Minibinder variants against an archaeal phosphoglycerate mutase

A valine on an accessible strand is the most distinctive residue of this site on archaeal phosphoglycerate mutase, offering both a nonpolar side chain and backbone groups for hydrogen bonding. Acidic residues precede it, an arginine follows on the same strand, and helices lie alongside. All structures and binding effects described here are predicted by computation, and none is measured at the bench.

Target sequence: MSASVDAEALVYTDGASRGNPGPCAYAFLIIRGDEVVARRSEYLGRCTNNEAEYTAVARAMEEALRLGIRRIRVHSDSRLVISQLTGRWRVKDPRMRALSSRIKELASKFEVVEFVNVPREDPLIRAADHMCNRTLDEVAGDFIV

Starting binder, 63 residues: QWEELEDVIIEFEKDGKTYRLRFLGTFTLEEIIAISAAVFGSYPEYINIINPDTKRVRRVPVR

Predicted complex (target, then binder):
Amino acid sequence: MSASVDAEALVYTDGASRGNPGPCAYAFLIIRGDEVVARRSEYLGRCTNNEAEYTAVARAMEEALRLGIRRIRVHSDSRLVISQLTGRWRVKDPRMRALSSRIKELASKFEVVEFVNVPREDPLIRAADHMCNRTLDEVAGDFIV
Amino acid sequence: QWEELEDVIIEFEKDGKTYRLRFLGTFTLEEIIAISAAVFGSYPEYINIINPDTKRVRRVPVR
């Protein structure tokens, strides 16, 4: 990448579940140049890990569009999600097919979208993971109330 | 328990260079430190957290 391209935003996503299915959350970070322009993490109720991973990507792309961003690189440590989004693997599950179709629809609104699989040790992926875990921890505390 | 900060600017100096990162929206202090370290690839002893509205500077140890 031309690291000097100011228009491109770097997106880091993570989905997590406690059980598969189980309580799940997603998180994302959006960085453009010297600005962290967005972060979000939300509880999703009960879902599978793959549903959370897909949802993280979709929600990050929606936020990027709301911010007027039209060039993005989306990073995920989910080989399955990245392989399915890039067409390397078939999407048989109806829920995943719906999410994949939504992401393709969102992608058509961008000038450039790249989907990149990165190691789970990536520091920004780890930051997203910590956000997911914090969200799930907070929900666990809420069940006591 | 973690303190939340809104719209802060992070600055620190290393090897004669000034590093700056702006956080748009609300982040915890822990998130700000972790994201800054990841983006800059370095861990200074302190970072300066700047409130852009009041211009107040808060010097925070990282280690």

That valine is target V36. The binder's third strand pairs with it, while the binder's helix reaches target L29, R39, P123 and L124. Each design modifies the running best, initially the starting binder, and substitutions carry forward only when it is replaced.

The first design changes L to H at position 21, R to L at position 22 and T to Q at position 28. Binder L21 rests against target D34, E35 and V36, R22 makes backbone hydrogen bonds to D34 and V36, and T28 grazes target R39 and R134. The design ranks far lower. It has no reliable bound model, and the three effects cannot be separated.

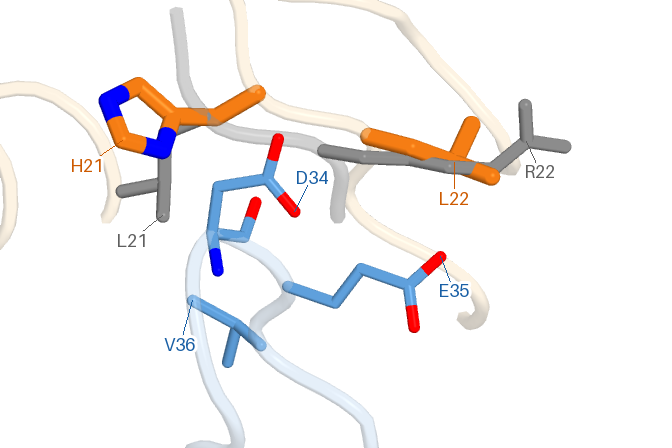
L to H at position 21 and R to L at position 22, overlaid on the earlier pose, with old side chains gray, new ones orange and target D34, E35 and V36 blue. The close-ups each come from a single predicted structure, whose polar contacts are dashed; some don't hold up in repeat predictions, and the text doesn't count them.

Next come L to Y at position 21, F to E at position 27 and A to Q at position 38. Binder L21 covers target D34 through V36, F27 lies against target V36 and R39, and A38 meets target P123 and L124. This combination is expected to be a much weaker binder. Its placement is uncertain, perhaps because polar groups enter several nonpolar contacts at once.

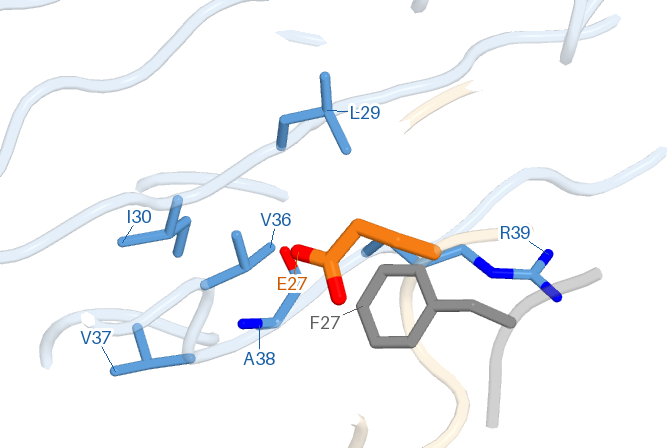
F to E at position 27, overlaid on the earlier pose near target L29, V36 and R39.

Another design makes only F to E at position 27, replacing the ring that lies on target V36 and R39. It is far inferior by the score, with no dependable pose. Glutamate could in principle pair with the arginine, but that apparently cannot make up for a broad hydrophobic face against the valine.

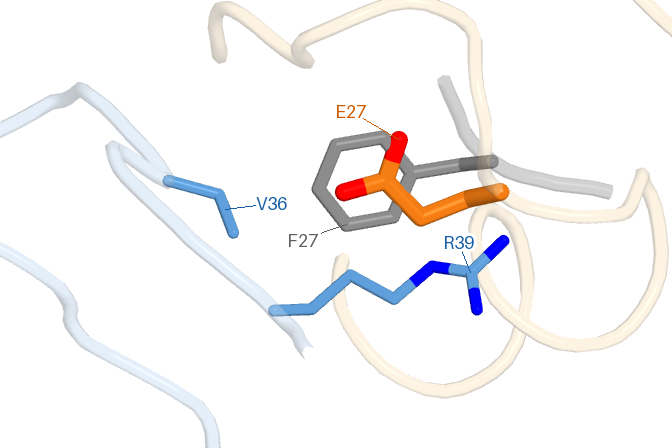
F to E at position 27, overlaid on the earlier pose beside target V36 and R39.

L to N at position 21 changes the strand residue that contacts target D34, E35 and V36. The substitution is predicted to diminish binding greatly, and no clear complex emerges. Asparagine is close to leucine in size, which suggests that nonpolar character matters here.

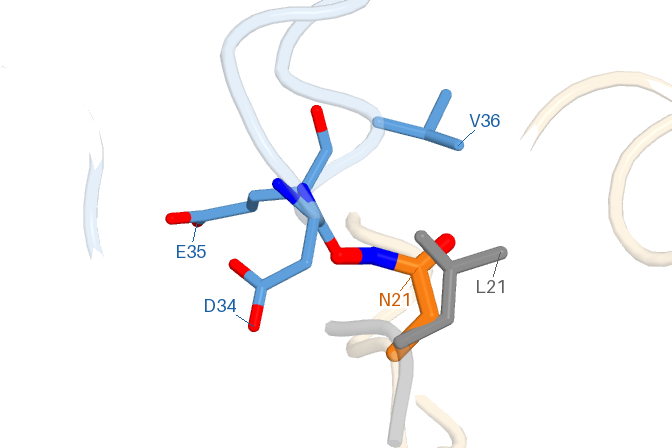
L to N at position 21, with target D34, E35 and V36.

The next design combines R to E at position 22, F to L at position 23 and F to N at position 27. Binder R22 leans on target E35, and both phenylalanines touch target V36. It ranks far lower and cannot be placed with confidence. Charge repulsion near E35 and the loss of both rings are plausible causes.

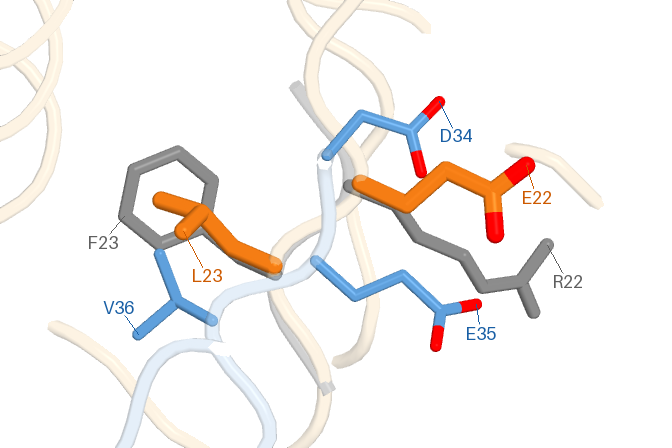
R to E at position 22 and F to L at position 23, overlaid on the earlier pose by target D34, E35 and V36.

I to V at position 10 shortens a residue in the binder's second strand that has no lasting target contact. The design is far superior by the score and becomes the running best. V10 also stays off the target, but binder W2 now meets target E138, binder R22 forms a salt bridge with target E35, and binder E31 reaches target M131. The smaller side chain may let the binder's fold settle differently, though no contact at position 10 explains the gain.

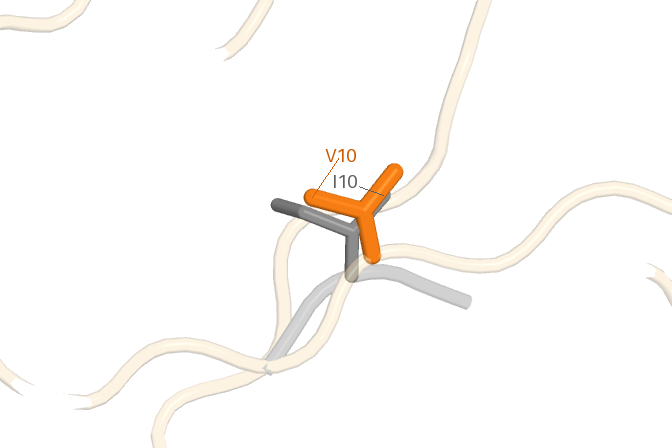
I to V at position 10, with no target residue near enough to draw.

With V10 in place, a design changes F to L at position 23, F to I at position 27 and Y to F at position 43. Both phenylalanines contact target V36, F27 also meets target R39, and Y43 skims target P123. A much weaker binder is expected, with no trustworthy pose. The replacements are all hydrophobic, so ring size or shape at positions 23 and 27 may matter too.

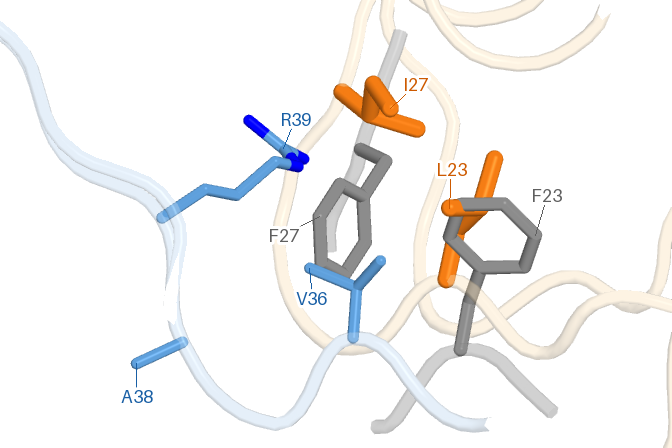
F to I at position 27 and F to L at position 23, with target V36, A38 and R39.

Next are W to E at position 2, V to I at position 39 and Y to D at position 43. The old residues touch target E138, L124 and, faintly, P123, respectively. The design ranks about level, so the running best stays. Binder I39 adds target I31 to its L124 contact, E2 only brushes target R134, D43 has no steady partner, and binder L21 loses target E35. Gains and losses may cancel, or each may matter little.

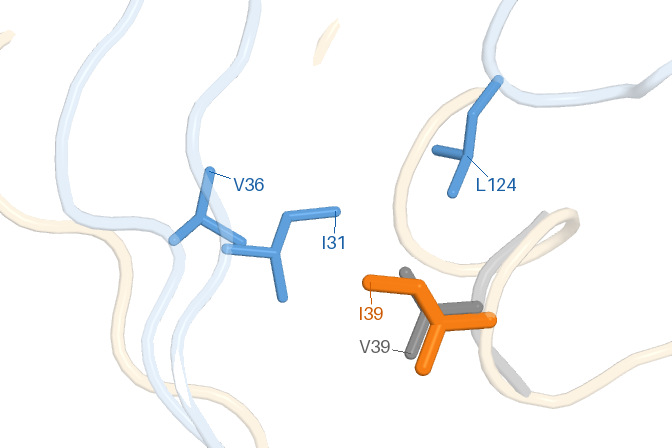
V to I at position 39, with target I31, V36 and L124.

A to M at position 38 enlarges the helix residue facing target P123 and L124. Predicted binding diminishes sharply, and the bound arrangement is unresolved. The helix probably sits too close to the target here to accommodate a long side chain.

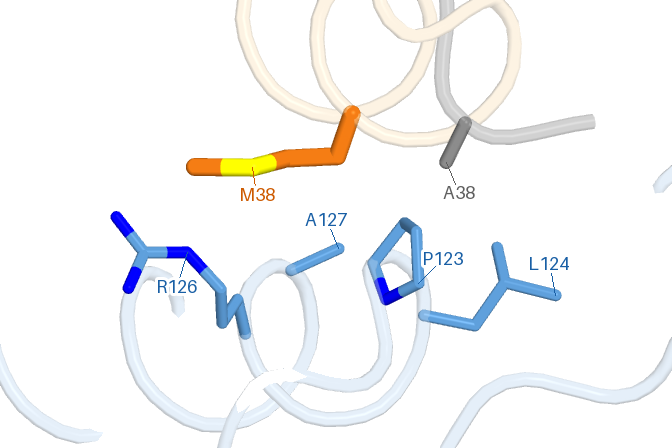
A to M at position 38, with target P123, L124, R126 and A127.

Another design takes W to H at position 2, L to M at position 24 and I to L at position 35. Binder W2 contacts target E138, L24 lies over target E35 and V37 while bonding to the V36 backbone, and I35 meets target L29. The result is far inferior by the score and lacks a reliable pose. Altered side-chain shapes may spoil the fit, but no one substitution can be blamed.

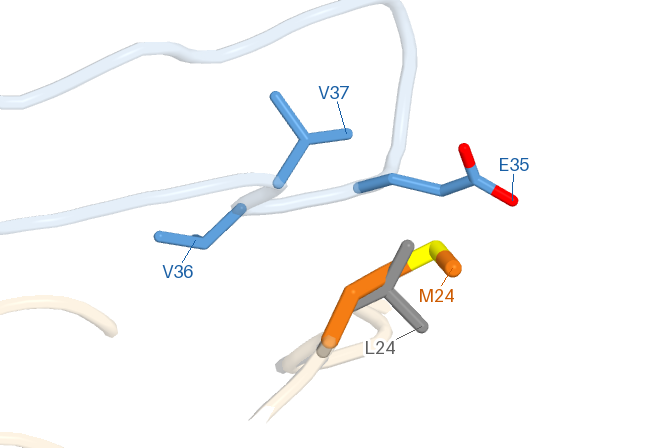
L to M at position 24, with target E35, V36 and V37.

L to N at position 21 returns, now alongside V10, with the leucine still against target D34, E35 and V36. Again the design ranks far lower, without a convincing complex. The same result in two backgrounds supports a preference for nonpolar packing here.

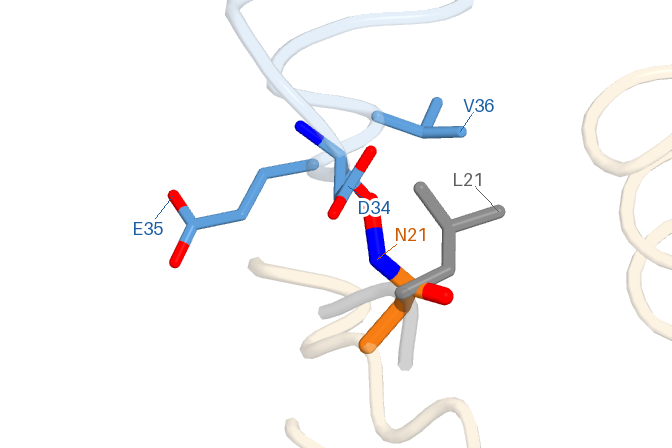
L to N at position 21, beside target D34, E35 and V36.

A to M at position 34 enlarges a helix residue with no persistent target contact. This design is expected to be a stronger binder and becomes the running best. M34 reaches target A127 and H130, probably filling space that alanine leaves empty. The same substitution thus has opposite effects at positions 34 and 38, one helical turn apart.

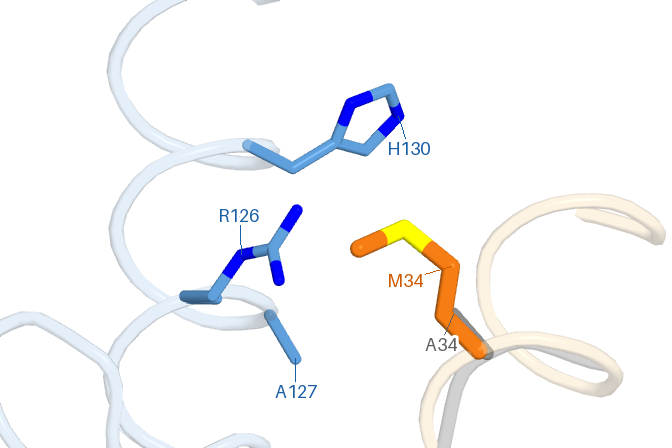
A to M at position 34, with target R126, A127 and H130.

The next substitutions are W to K at position 2, F to V at position 23 and E to Y at position 31. Binder W2 now rests on target R134, F23 touches target V36, and E31 contacts target M131 and forms salt bridges with R39 and R134. Together they are predicted to diminish binding greatly, leaving the pose in doubt. Lost charge pairing, a lysine near arginine and less cover for V36 could all contribute.

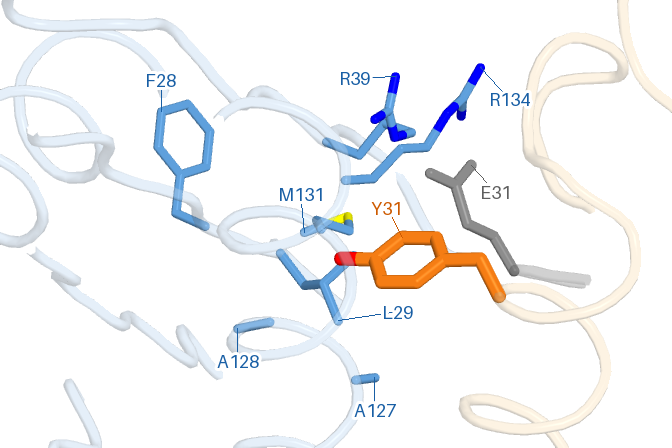
E to Y at position 31, overlaid on the earlier pose among target L29, R39, M131 and R134.

A further design changes T to Y at position 28, Y to E at position 43 and D to K at position 53. Binder T28 only grazes target R134, and the two loop residues have no steady target contact. It is superior by the score, and all three substitutions enter the running best. Y28 lies against target R134 and hydrogen bonds to it, while E43 and K53 stay clear. Tyrosine's ring and hydroxyl suit arginine, making it a plausible contributor, although it is not tested alone.

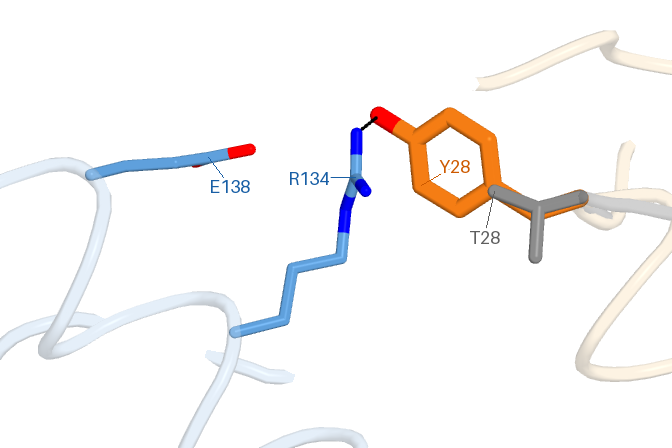
T to Y at position 28, with target R134 and E138.

Then come L to V at position 24, I to F at position 35 and A to W at position 38. Binder L24 lines target E35 through V37, I35 meets target L29, and A38 faces target P123 and L124. The design ranks far lower, with no settled placement. Crowding along the helix is a reasonable inference, consistent with methionine at position 38.

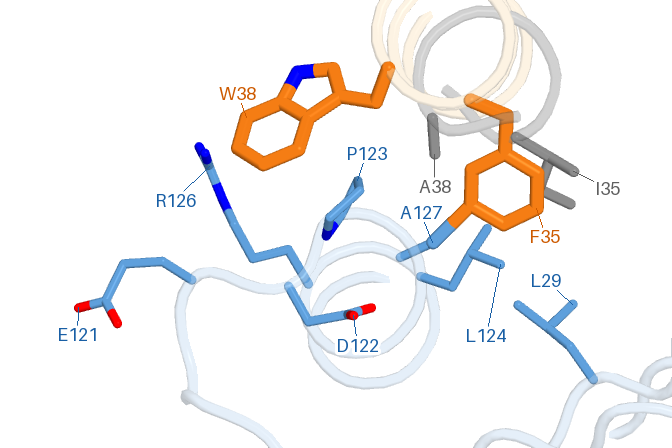
I to F at position 35 and A to W at position 38, near target L29, P123 and L124.

Another combination is W to E at position 2, L to P at position 24 and Y to T at position 28. Binder W2 and Y28 both contact target R134, while L24 bonds to the target V36 backbone. It is expected to be a much weaker binder. P24 touches V36 but loses that bond and the packing on target E35 and V37. E2 leaves the target and T28 scarcely reaches it, though binder T26 gains a backbone hydrogen bond to target R39. Proline has no amide hydrogen, so broken strand pairing probably adds to the losses around R134.

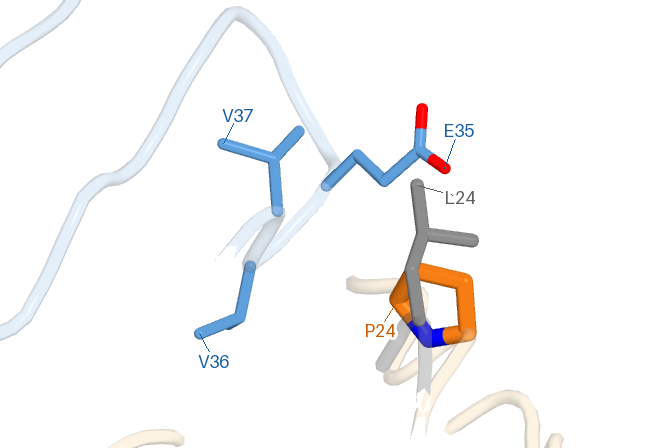
L to P at position 24, with target E35, V36 and V37.

I to L at position 35 moves a branch in the side chain that meets target L29. The design is inferior by the score. L35 keeps that contact, but binder E31 no longer touches target M131, suggesting that the new shape shifts how the helix sits.

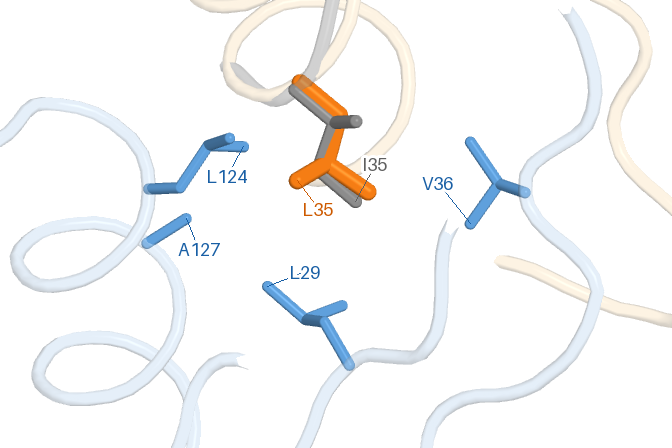
I to L at position 35, with target L29, V36, L124 and A127.

The best design overall carries V10, Y28, M34, E43 and K53. It ranks far higher than the start, and its interface is predicted with confidence.

Final sequence: QWEELEDVIVEFEKDGKTYRLRFLGTFYLEEIIMISAAVFGSEPEYINIINPKTKRVRRVPVR

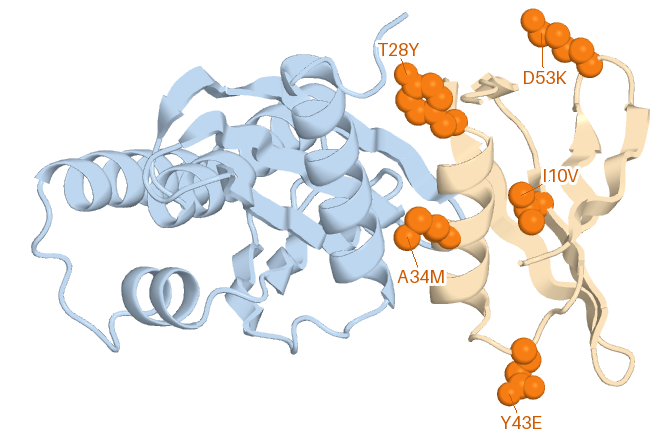
The whole final complex, with the target pale blue, the binder pale orange and side chains that differ from the start as orange spheres.

The predictions favor a binder strand whose backbone at positions 22 and 24 pairs with target D34 and V36, surrounded by nonpolar L21 and L24 and aromatic F23 and F27. Along the binder helix, they favor acidic E31 by target R39, long M34 against target A127 and H130, isoleucine at 35 on target L29, small A38 by target P123 and L124, and a branched hydrophobic residue at 39 on L124. Valine is preferred at position 10, away from the interface. Y28 appears to suit target R134, although its support, like that for F23, L24, E31 and position 39, comes from combined substitutions. The predictions argue against polar residues at 21 or 27, proline in the pairing strand and bulk at 38.